A binder for the SseB protein N-terminal domain-containing protein from an unclassified Leucobacter faces a mixed surface. A strand offers backbone hydrogen bonds, while the neighbouring side chains, some from a helix, range from nonpolar to charged. The problem is to cover the nonpolar groups without leaving polar ones buried and unpaired.

Target sequence: MSDHDIMERLIGEAKAGRLELPELAAEFLGLSVALPSSTDPSEAGVTPVFVDIEGVPFMVVAASTEALRKTAALAGFAVTKRAGDIVSGIAPGLGLLVHTVHDTISFAPEILDDLRAGTSA

Starting minibinder: MRFETRNGNEVEVRLIEADGRPAYYLYMELDGREYSVVAYNTDVPPEELARAFAILLGDPDDEEFRRIN

Computed backbone of the complex, before any changes:
């Protein structure tokens, strides 16, 4: 089972109420994901795409390069990263918006803060 | 400009200036929440940007968007 298929299953379980968001977020840390970039990472580094949700910026992450294809118009480039590396490096106050081929879920900044605190102990 | 998804949701696209250069501002209200993004890919048709934005937000219908303005 690919990391993308794992993420689609986890989102489905969470939306069905069989998995809590913090539990989903913990499983997400172990996955490899595609991070869209509006700049060429080989030339100018990564410039993530942010979606503002009710005024809070959420960094966009795709569960695979296949899922990224559906939203590629919003950013011309991408890099592969471990989700755990993204969460550990993201600034406080930012969320994550994670999408697969068929689904989308968001992790509020508070959930990410809790994940980082749990791993820094 | 405004585009309608098959589910009846509307994506607004405006040409703006961001960071000293042209960009598209995309806006959508979905399930009572406001979403927006700035896209610097101004060579991409606004309809394609609107479709990508709606798909990202979980309105994943690949059917034709209909321009309503």
């Amino acid at each position: 089972m690919s990391d993308h298929d794992i993420m689609e299953r986890l989102i489905g379980e969470a939306k069905a109420g069989r998995l809590e968001l913090p539990e989903l977020a913990a499983e997400f840390l172990g996955l490899s994901v595609a991070l869209p970039s509006s700049t060429d990472p080989s030339e100018a580094g990564v410039t993530p795409v942010f979606v503002d949700i009710e005024g809070v910026p959420f960094m966009v992450v795709a569960a695979s390069t296949e899922a990224l294809r559906k939203t590629a118009a919003l950013a011309g480039f991408a890099v592969t990263k471990r989700a755990g590396d993204i969460v550990s490096g993201i600034a406080p106050g930012l969320g994550l918006l994670v999408h697969t081929v068929h689904d989308t879920i968001s992790f509020a900044p508070e959930i990410l803060d809790d994940l980082r605190a749990g791993t820094s102990a | 400009m405004r585009f309608e998804t098959r589910n009846g949701n509307e994506v607004e696209v405006r040409l703006i200036e961001a960071d000293g250069r042209p960009a598209y501002y995309l806006y959508m209200e979905l399930d009572g929440r406001e979403y927006s993004v700035v896209a610097y890919n101004t060579d991409v048709p606004p309809e394609e940007l609107a479709r990508a934005f709606a798909i990202l937000l979980g309105d994943p219908d690949d059917e034709e968007f209909r321009r309503i303005n």

The binder's fourth strand pairs with target Asp52 and Glu54, and its helix lies against the target's helix and sheet. Every structure and binding effect described here is computed rather than measured. Each trial mutates the baseline, the best binder so far.

## Trial 1

The mutations are A39F, L49M and L56V. Binder Ala39 grazes target Leu74, Leu49 meets target Ala73, and Leu56 sits in a target pocket formed by Val60, Thr71, Leu97 and His99. The variant ranks lower. Phe39 reaches target Val49 and Val56 retains the pocket contacts, though the shorter valine may fit less well.

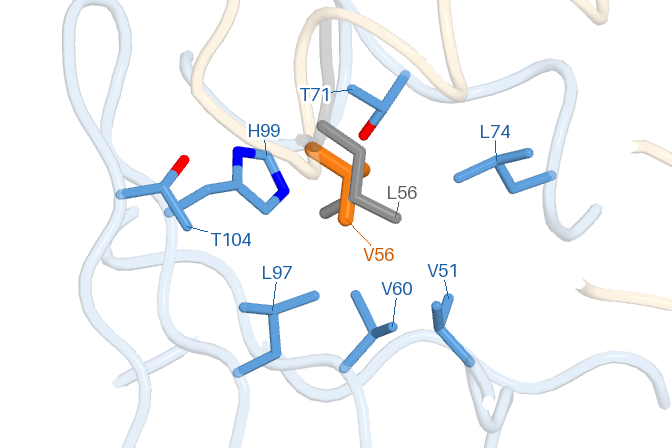
L56V (old side chain gray, new orange) among target residues (blue) including Val60, Thr71, Leu97 and His99. Only one of the repeated predictions is pictured each time, with dashes for its possible hydrogen bonds; the text follows the consensus of the predictions, so the two can differ.

## Trial 2

E34R, V37T and N69Q come next. Binder Glu34 hydrogen-bonds through its backbone to the like-charged target Glu54, Val37 touches target Val51, and Asn69 has no lasting contact. This variant outperforms the baseline in silico and replaces it. Arg34 forms a salt bridge with target Glu54, and Thr37 hydrogen-bonds to the backbone of target Phe50. Either could help.

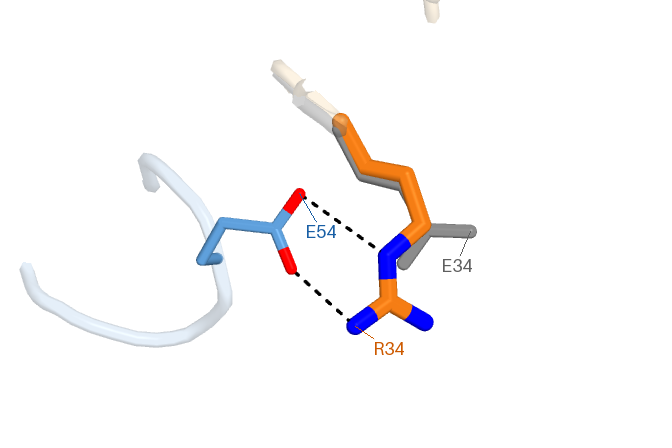
E34R beside target Glu54.

## Trial 3

Of the binder residues changed by E10V, G58R and D59E, only Gly58 brushes the target, at Thr104. The variant ranks about level and is set aside. Arg58 pairs with target Asp103 but approaches target Lys15, so attraction and repulsion may cancel.

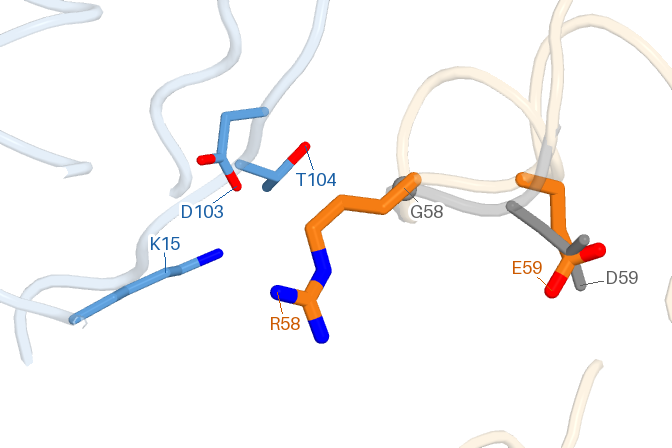
G58R and D59E with target Lys15, Asp103 and Thr104.

## Trial 4

Y40P, I55V and D59E alter two binder loop residues without steady contacts, plus Ile55, which rests on target Thr71. The result scores above the baseline, and all three mutations carry forward. Val55 now meets target Lys70, and Pro40 grazes target Ser38. Proline may stiffen the loop, but no mutation is isolated.

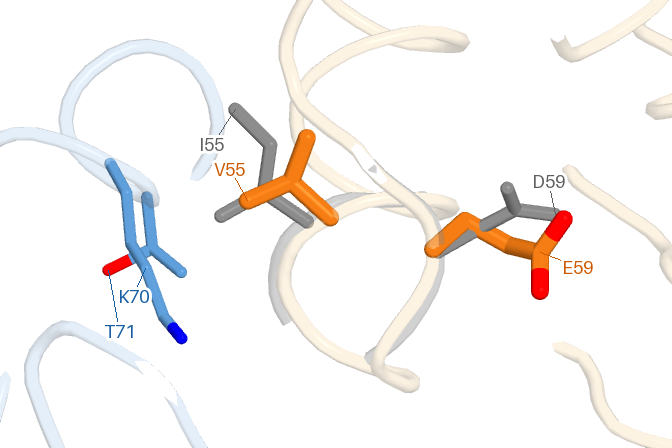
I55V and D59E with target Lys70 and Thr71.

## Trial 5

R34F, A39P and V55E replace the binder's partners for target Glu54 and Lys70, along with the unengaged Ala39. The variant ranks far lower. Phe34 loses the salt bridge, although Glu55 gains one with target Arg69. Pro39 touches target Leu74 but, lacking an amide hydrogen, may disturb its own strand.

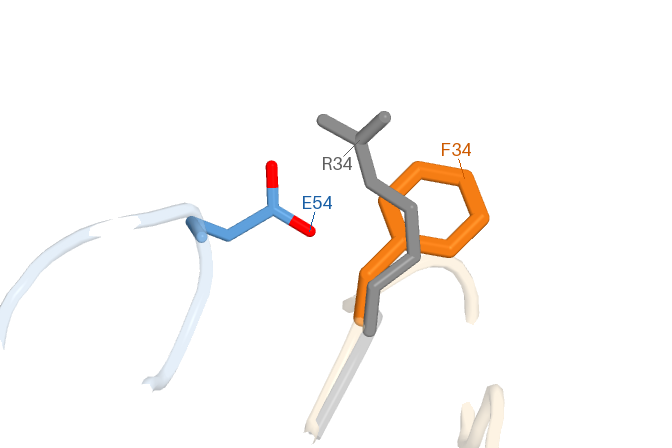
R34F beside target Glu54.

## Trial 6

R34Y, L49F and L56K change the residues facing target Glu54, Ala73 and the pocket. The design scores far below the baseline. No reliable binding pose emerges, plausibly because burying lysine's charge in a largely nonpolar pocket is costly.

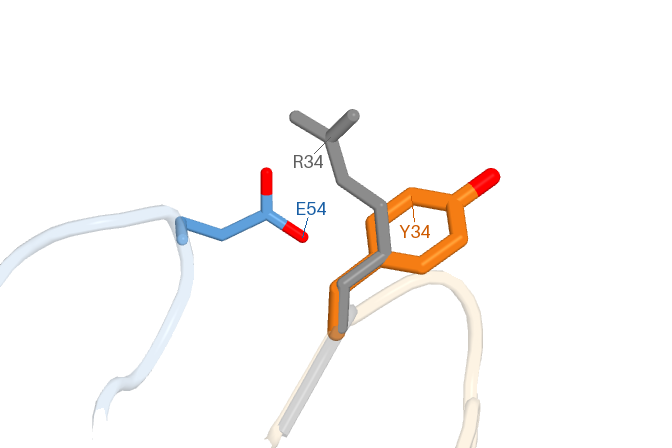
R34Y near target Glu54, overlaid on the baseline pose.

## Trial 7

R34E and V55I restore the starting residues opposite target Glu54 and Lys70, while I68V lies outside the interface. The ranking hardly moves, and the baseline stays. Ile55 returns to target Thr71 and Glu34 gives up the salt bridge, which suggests that the bridge is dispensable.

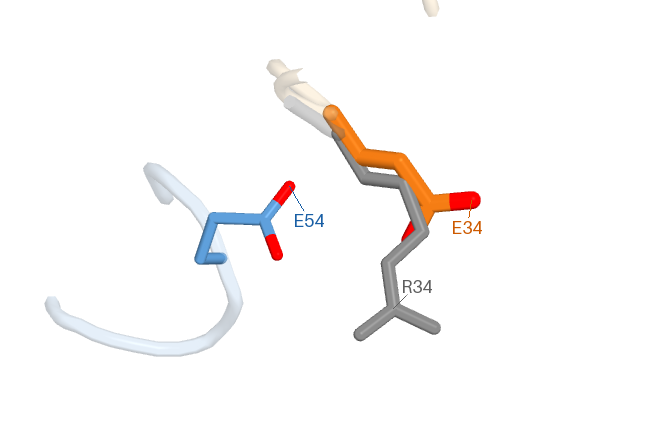
R34E beside target Glu54.

## Trial 8

A39S, P40S and A52V change the binder's unengaged Ala39, Pro40 near target Ser38, and Ala52 against target Leu74. The variant underperforms in silico. Val52 adds contacts with target Thr71 and Ala73, yet may crowd the helices. Losing the proline could also matter.

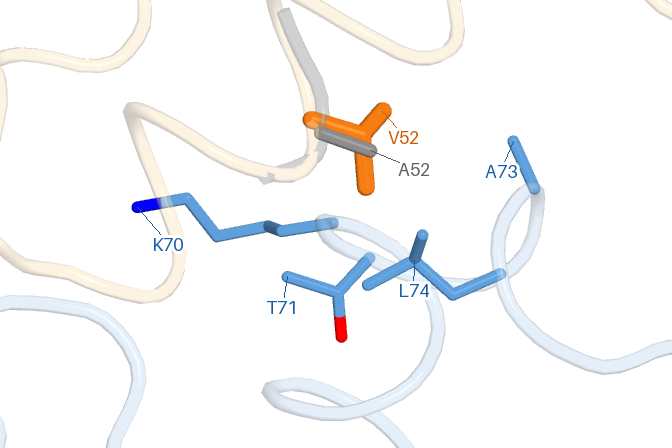
A52V with target Lys70, Thr71, Ala73 and Leu74.

## Trial 9

E4Q, E17I and Y25K affect binder strand positions with no persistent target contact. The design scores about even with the baseline and is not kept. The new residues also stay off the interface, which probably explains the tie.

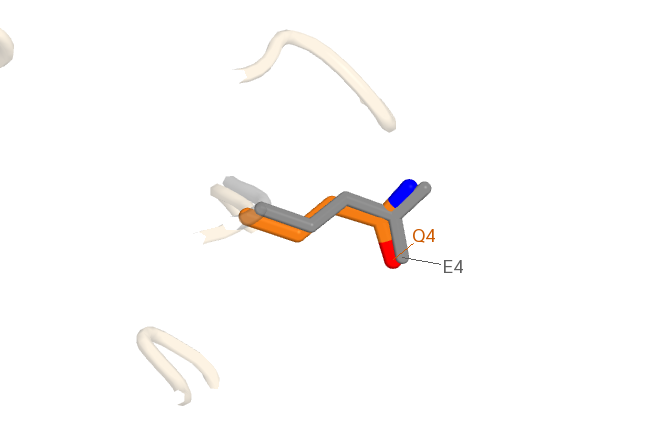
E4Q, with no target residue close enough to draw.

## Trial 10

A52F, F53L and L56Q alter the binder helix where it meets target Leu74, Val51 and the pocket. This combination ranks far lower. Gln56 hydrogen-bonds to target His99 and the Lys70 backbone but leaves target Val60 and Leu97. Phe52 spreads across the site, while binder Tyr35 and Thr37 lose their hold on target Val51. Added bulk and polarity probably disrupt the fit.

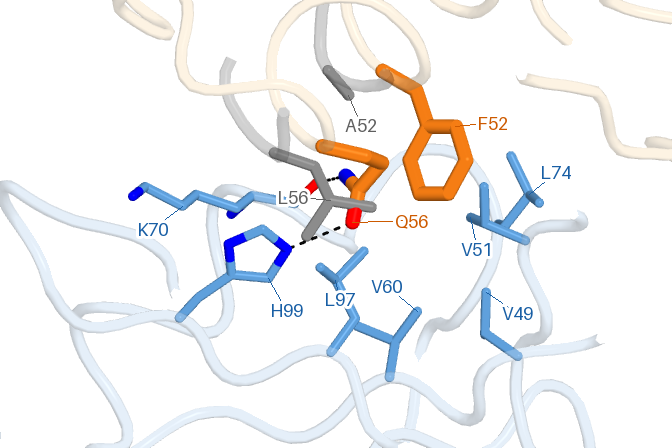
L56Q and A52F with target residues including Val51, Lys70, Leu74 and His99.

## Trial 11

The mutations are E48D, A52S and L56R. Binder Glu48 skims target Ala73, Ala52 meets target Leu74, and Leu56 fills the pocket. The variant underperforms heavily in silico. Its placement is uncertain, but a charge at the pocket is again a likely cause.

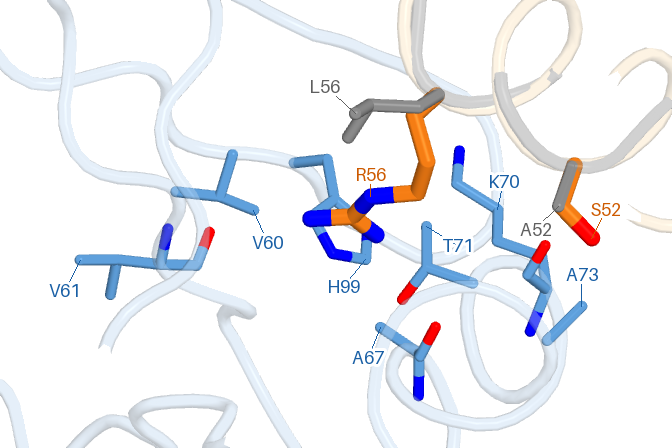
L56R and A52S overlaid on the baseline pose, near target Val60, Thr71 and His99.

## Trial 12

R34E, S36N and G58L change the binder residues paired with target Glu54 and Asp52, and the glycine near target Thr104. The result scores below the baseline. Strand pairing survives, the salt bridge goes, and Leu58 finds no steady partner. Since R34E is tolerated in trial 7, suspicion falls on the other two.

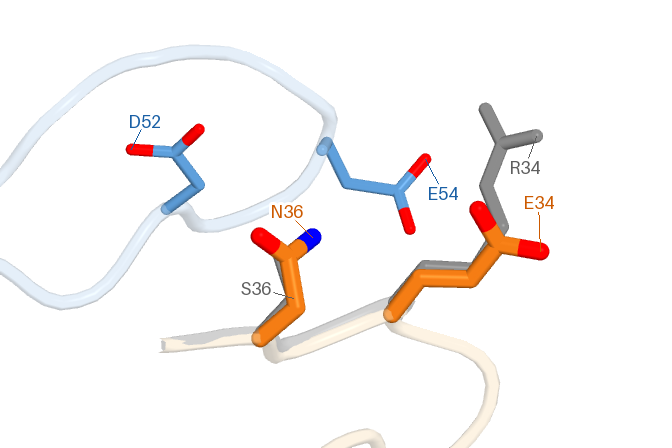
R34E and S36N with target Asp52 and Glu54.

## Trial 13

Next come R33E, E48K and A52L. Binder Arg33 lightly contacts target Ile53 and Glu54, while Glu48 and Ala52 face target Ala73 and Leu74. The design ranks far lower. Glu33 settles against those same neighbours, Lys48 loses contact, and Leu52 shifts to target Ala73, perhaps because leucine cannot fit where alanine does.

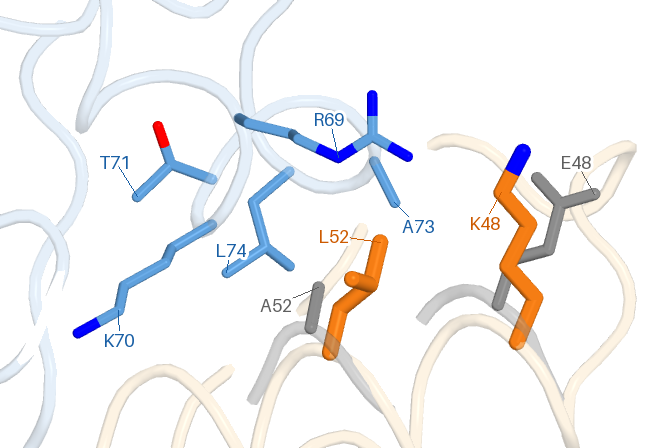
A52L and E48K with target residues including Ala73 and Leu74.

## Trial 14

Y35A, L49M and L56I replace the ring covering target Val51 and Ile53 and the leucines at target Ala73 and the pocket. In silico, the variant underperforms. Met49 and Ile56 both add target Leu74, but Ala35 scarcely reaches the target strand. Lost nonpolar cover is a plausible cost, as is isoleucine's different shape.

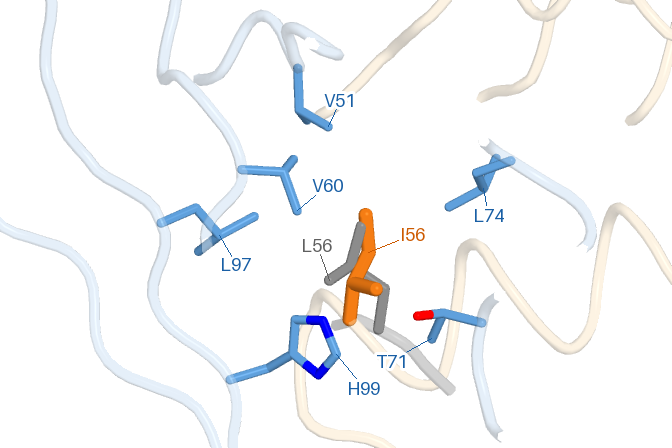
L56I with target residues including Val60, Leu74, Leu97 and His99.

## Trial 15

R33K, S36N and G58H alter the binder's serine paired with target Asp52 and light contacts near target Glu54 and Thr104. The variant ranks lower. Lys33 meets target Glu54, His58 engages target His102 and Asp103, and Asn36 keeps the pairing, so contacts do not explain the loss. Asparagine may suit the strand poorly, or the loop may need glycine.

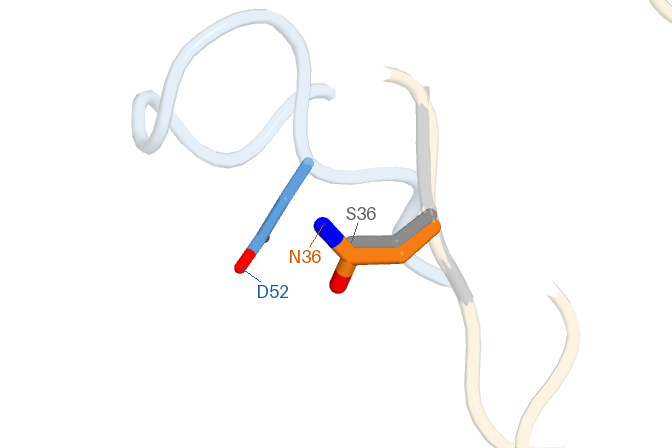
S36N beside target Asp52.

## Trial 16

A52Y, V55S and L56M change the binder's partners for target Leu74, Lys70 and the pocket. The design scores below the baseline. Tyr52 moves to target Lys70 and Ala73, Ser55 makes little contact, and Met56 trades target Leu97 for Leu74. The helix probably sits less snugly.

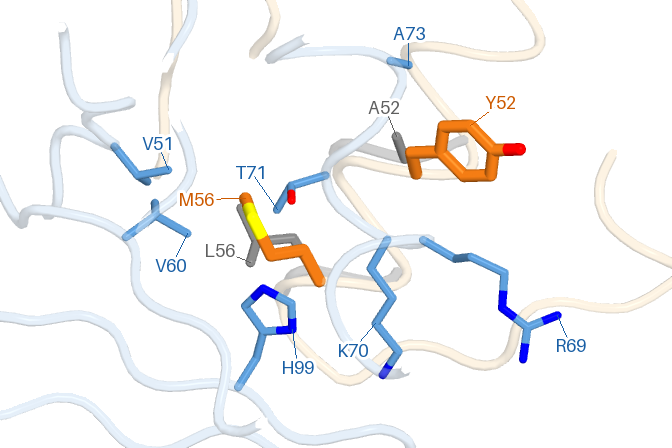
L56M and A52Y with target residues including Val60, Lys70, Ala73 and His99.

## Trial 17

A39I, A52K and F53L replace the binder's unengaged Ala39 and the residues against target Leu74 and Val51. This set underperforms in silico. Ile39 and Lys52 both touch target Leu74, while Leu53 only brushes target Val51. A long, charged residue may be ill suited to position 52.

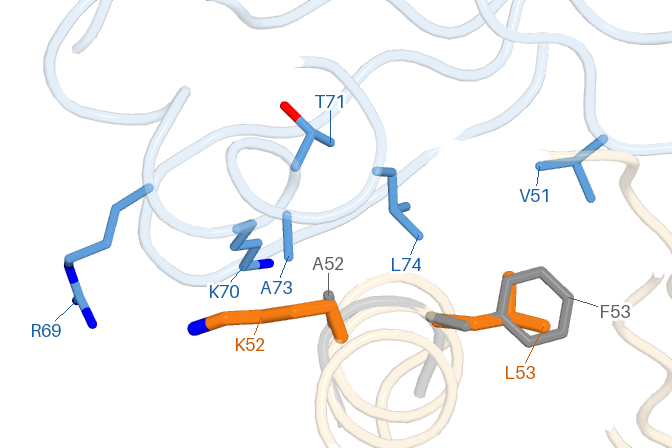
A52K and F53L with target residues including Val51, Ala73 and Leu74.

## Trial 18

R33E, E48N and F53L alter two marginal contacts and the binder ring on target Val51. The variant ranks roughly alongside the baseline, which is retained. All three new residues touch the target only lightly. This tolerance suggests that R33E and F53L are not the main liabilities in trials 13 and 17, which both also mutate binder Ala52.

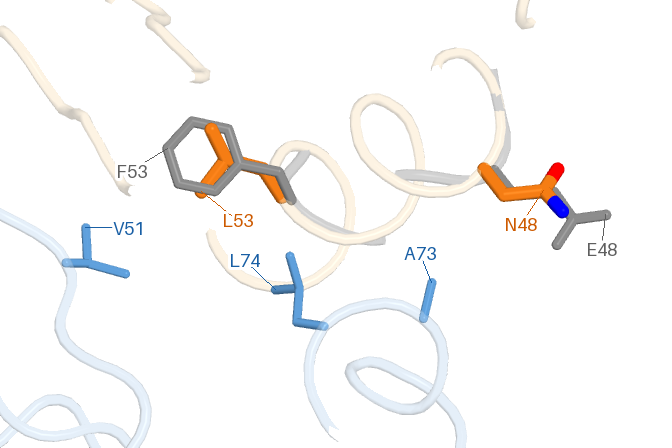
F53L and E48N with target Val51, Ala73 and Leu74.

## Trial 19

L49H, F53A and G58N change the residues facing target Ala73, Val51 and Thr104. The result scores far below the baseline and cannot be placed reliably on the target. Removing so much nonpolar surface may undermine the interface or the binder's own fold.

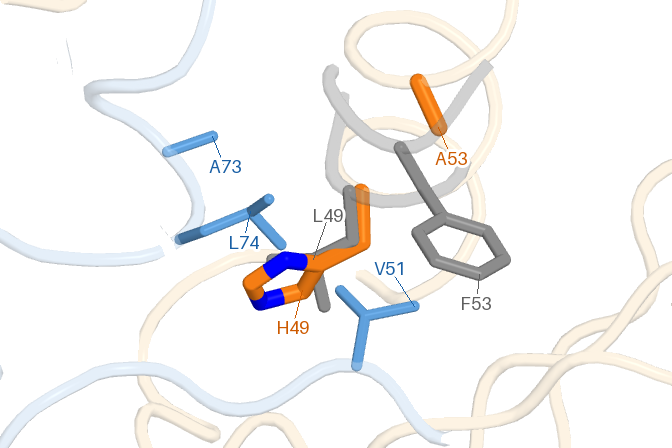
F53A and L49H overlaid on the baseline pose, with target Val51, Ala73 and Leu74.

## What the target wants

The best design is that of trial 4. It carries E34R, V37T, Y40P, I55V, D59E and N69Q, and ranks far higher than the start, with a confidently predicted interface.

Final sequence: MRFETRNGNEVEVRLIEADGRPAYYLYMELDGRRYSTVAPNTDVPPEELARAFAVLLGEPDDEEFRRIQ

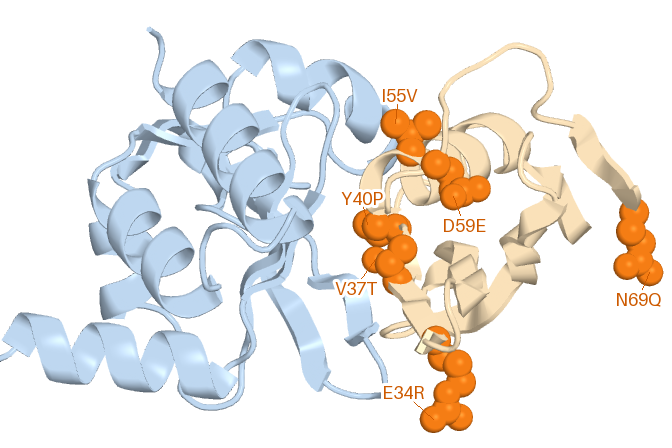
The final complex, with the target pale blue, the binder pale orange and mutated side chains as orange spheres.

The predictions favor a binder strand whose positions 34 and 36 pair with the backbone of target Glu54 and Asp52. Along it, binder Tyr35 covers target Val51 and Ile53, and Thr37 offers a hydroxyl to the backbone of target Phe50. Binder Arg34 adds a salt bridge that appears optional.

On the binder helix, they favor leucine at 56 for the pocket, a small alanine at 52 against target Leu74, and nonpolar residues at 49, 53 and 55. Leucine is tolerated at 53 and isoleucine at 55.

Because mutations come in groups, individual preferences remain inferences. The clearest things to avoid are polar or charged residues at binder position 56 and added bulk at 52, with weaker warnings against asparagine at 36, proline at 39 and trimming the ring at 35 or 53 to alanine.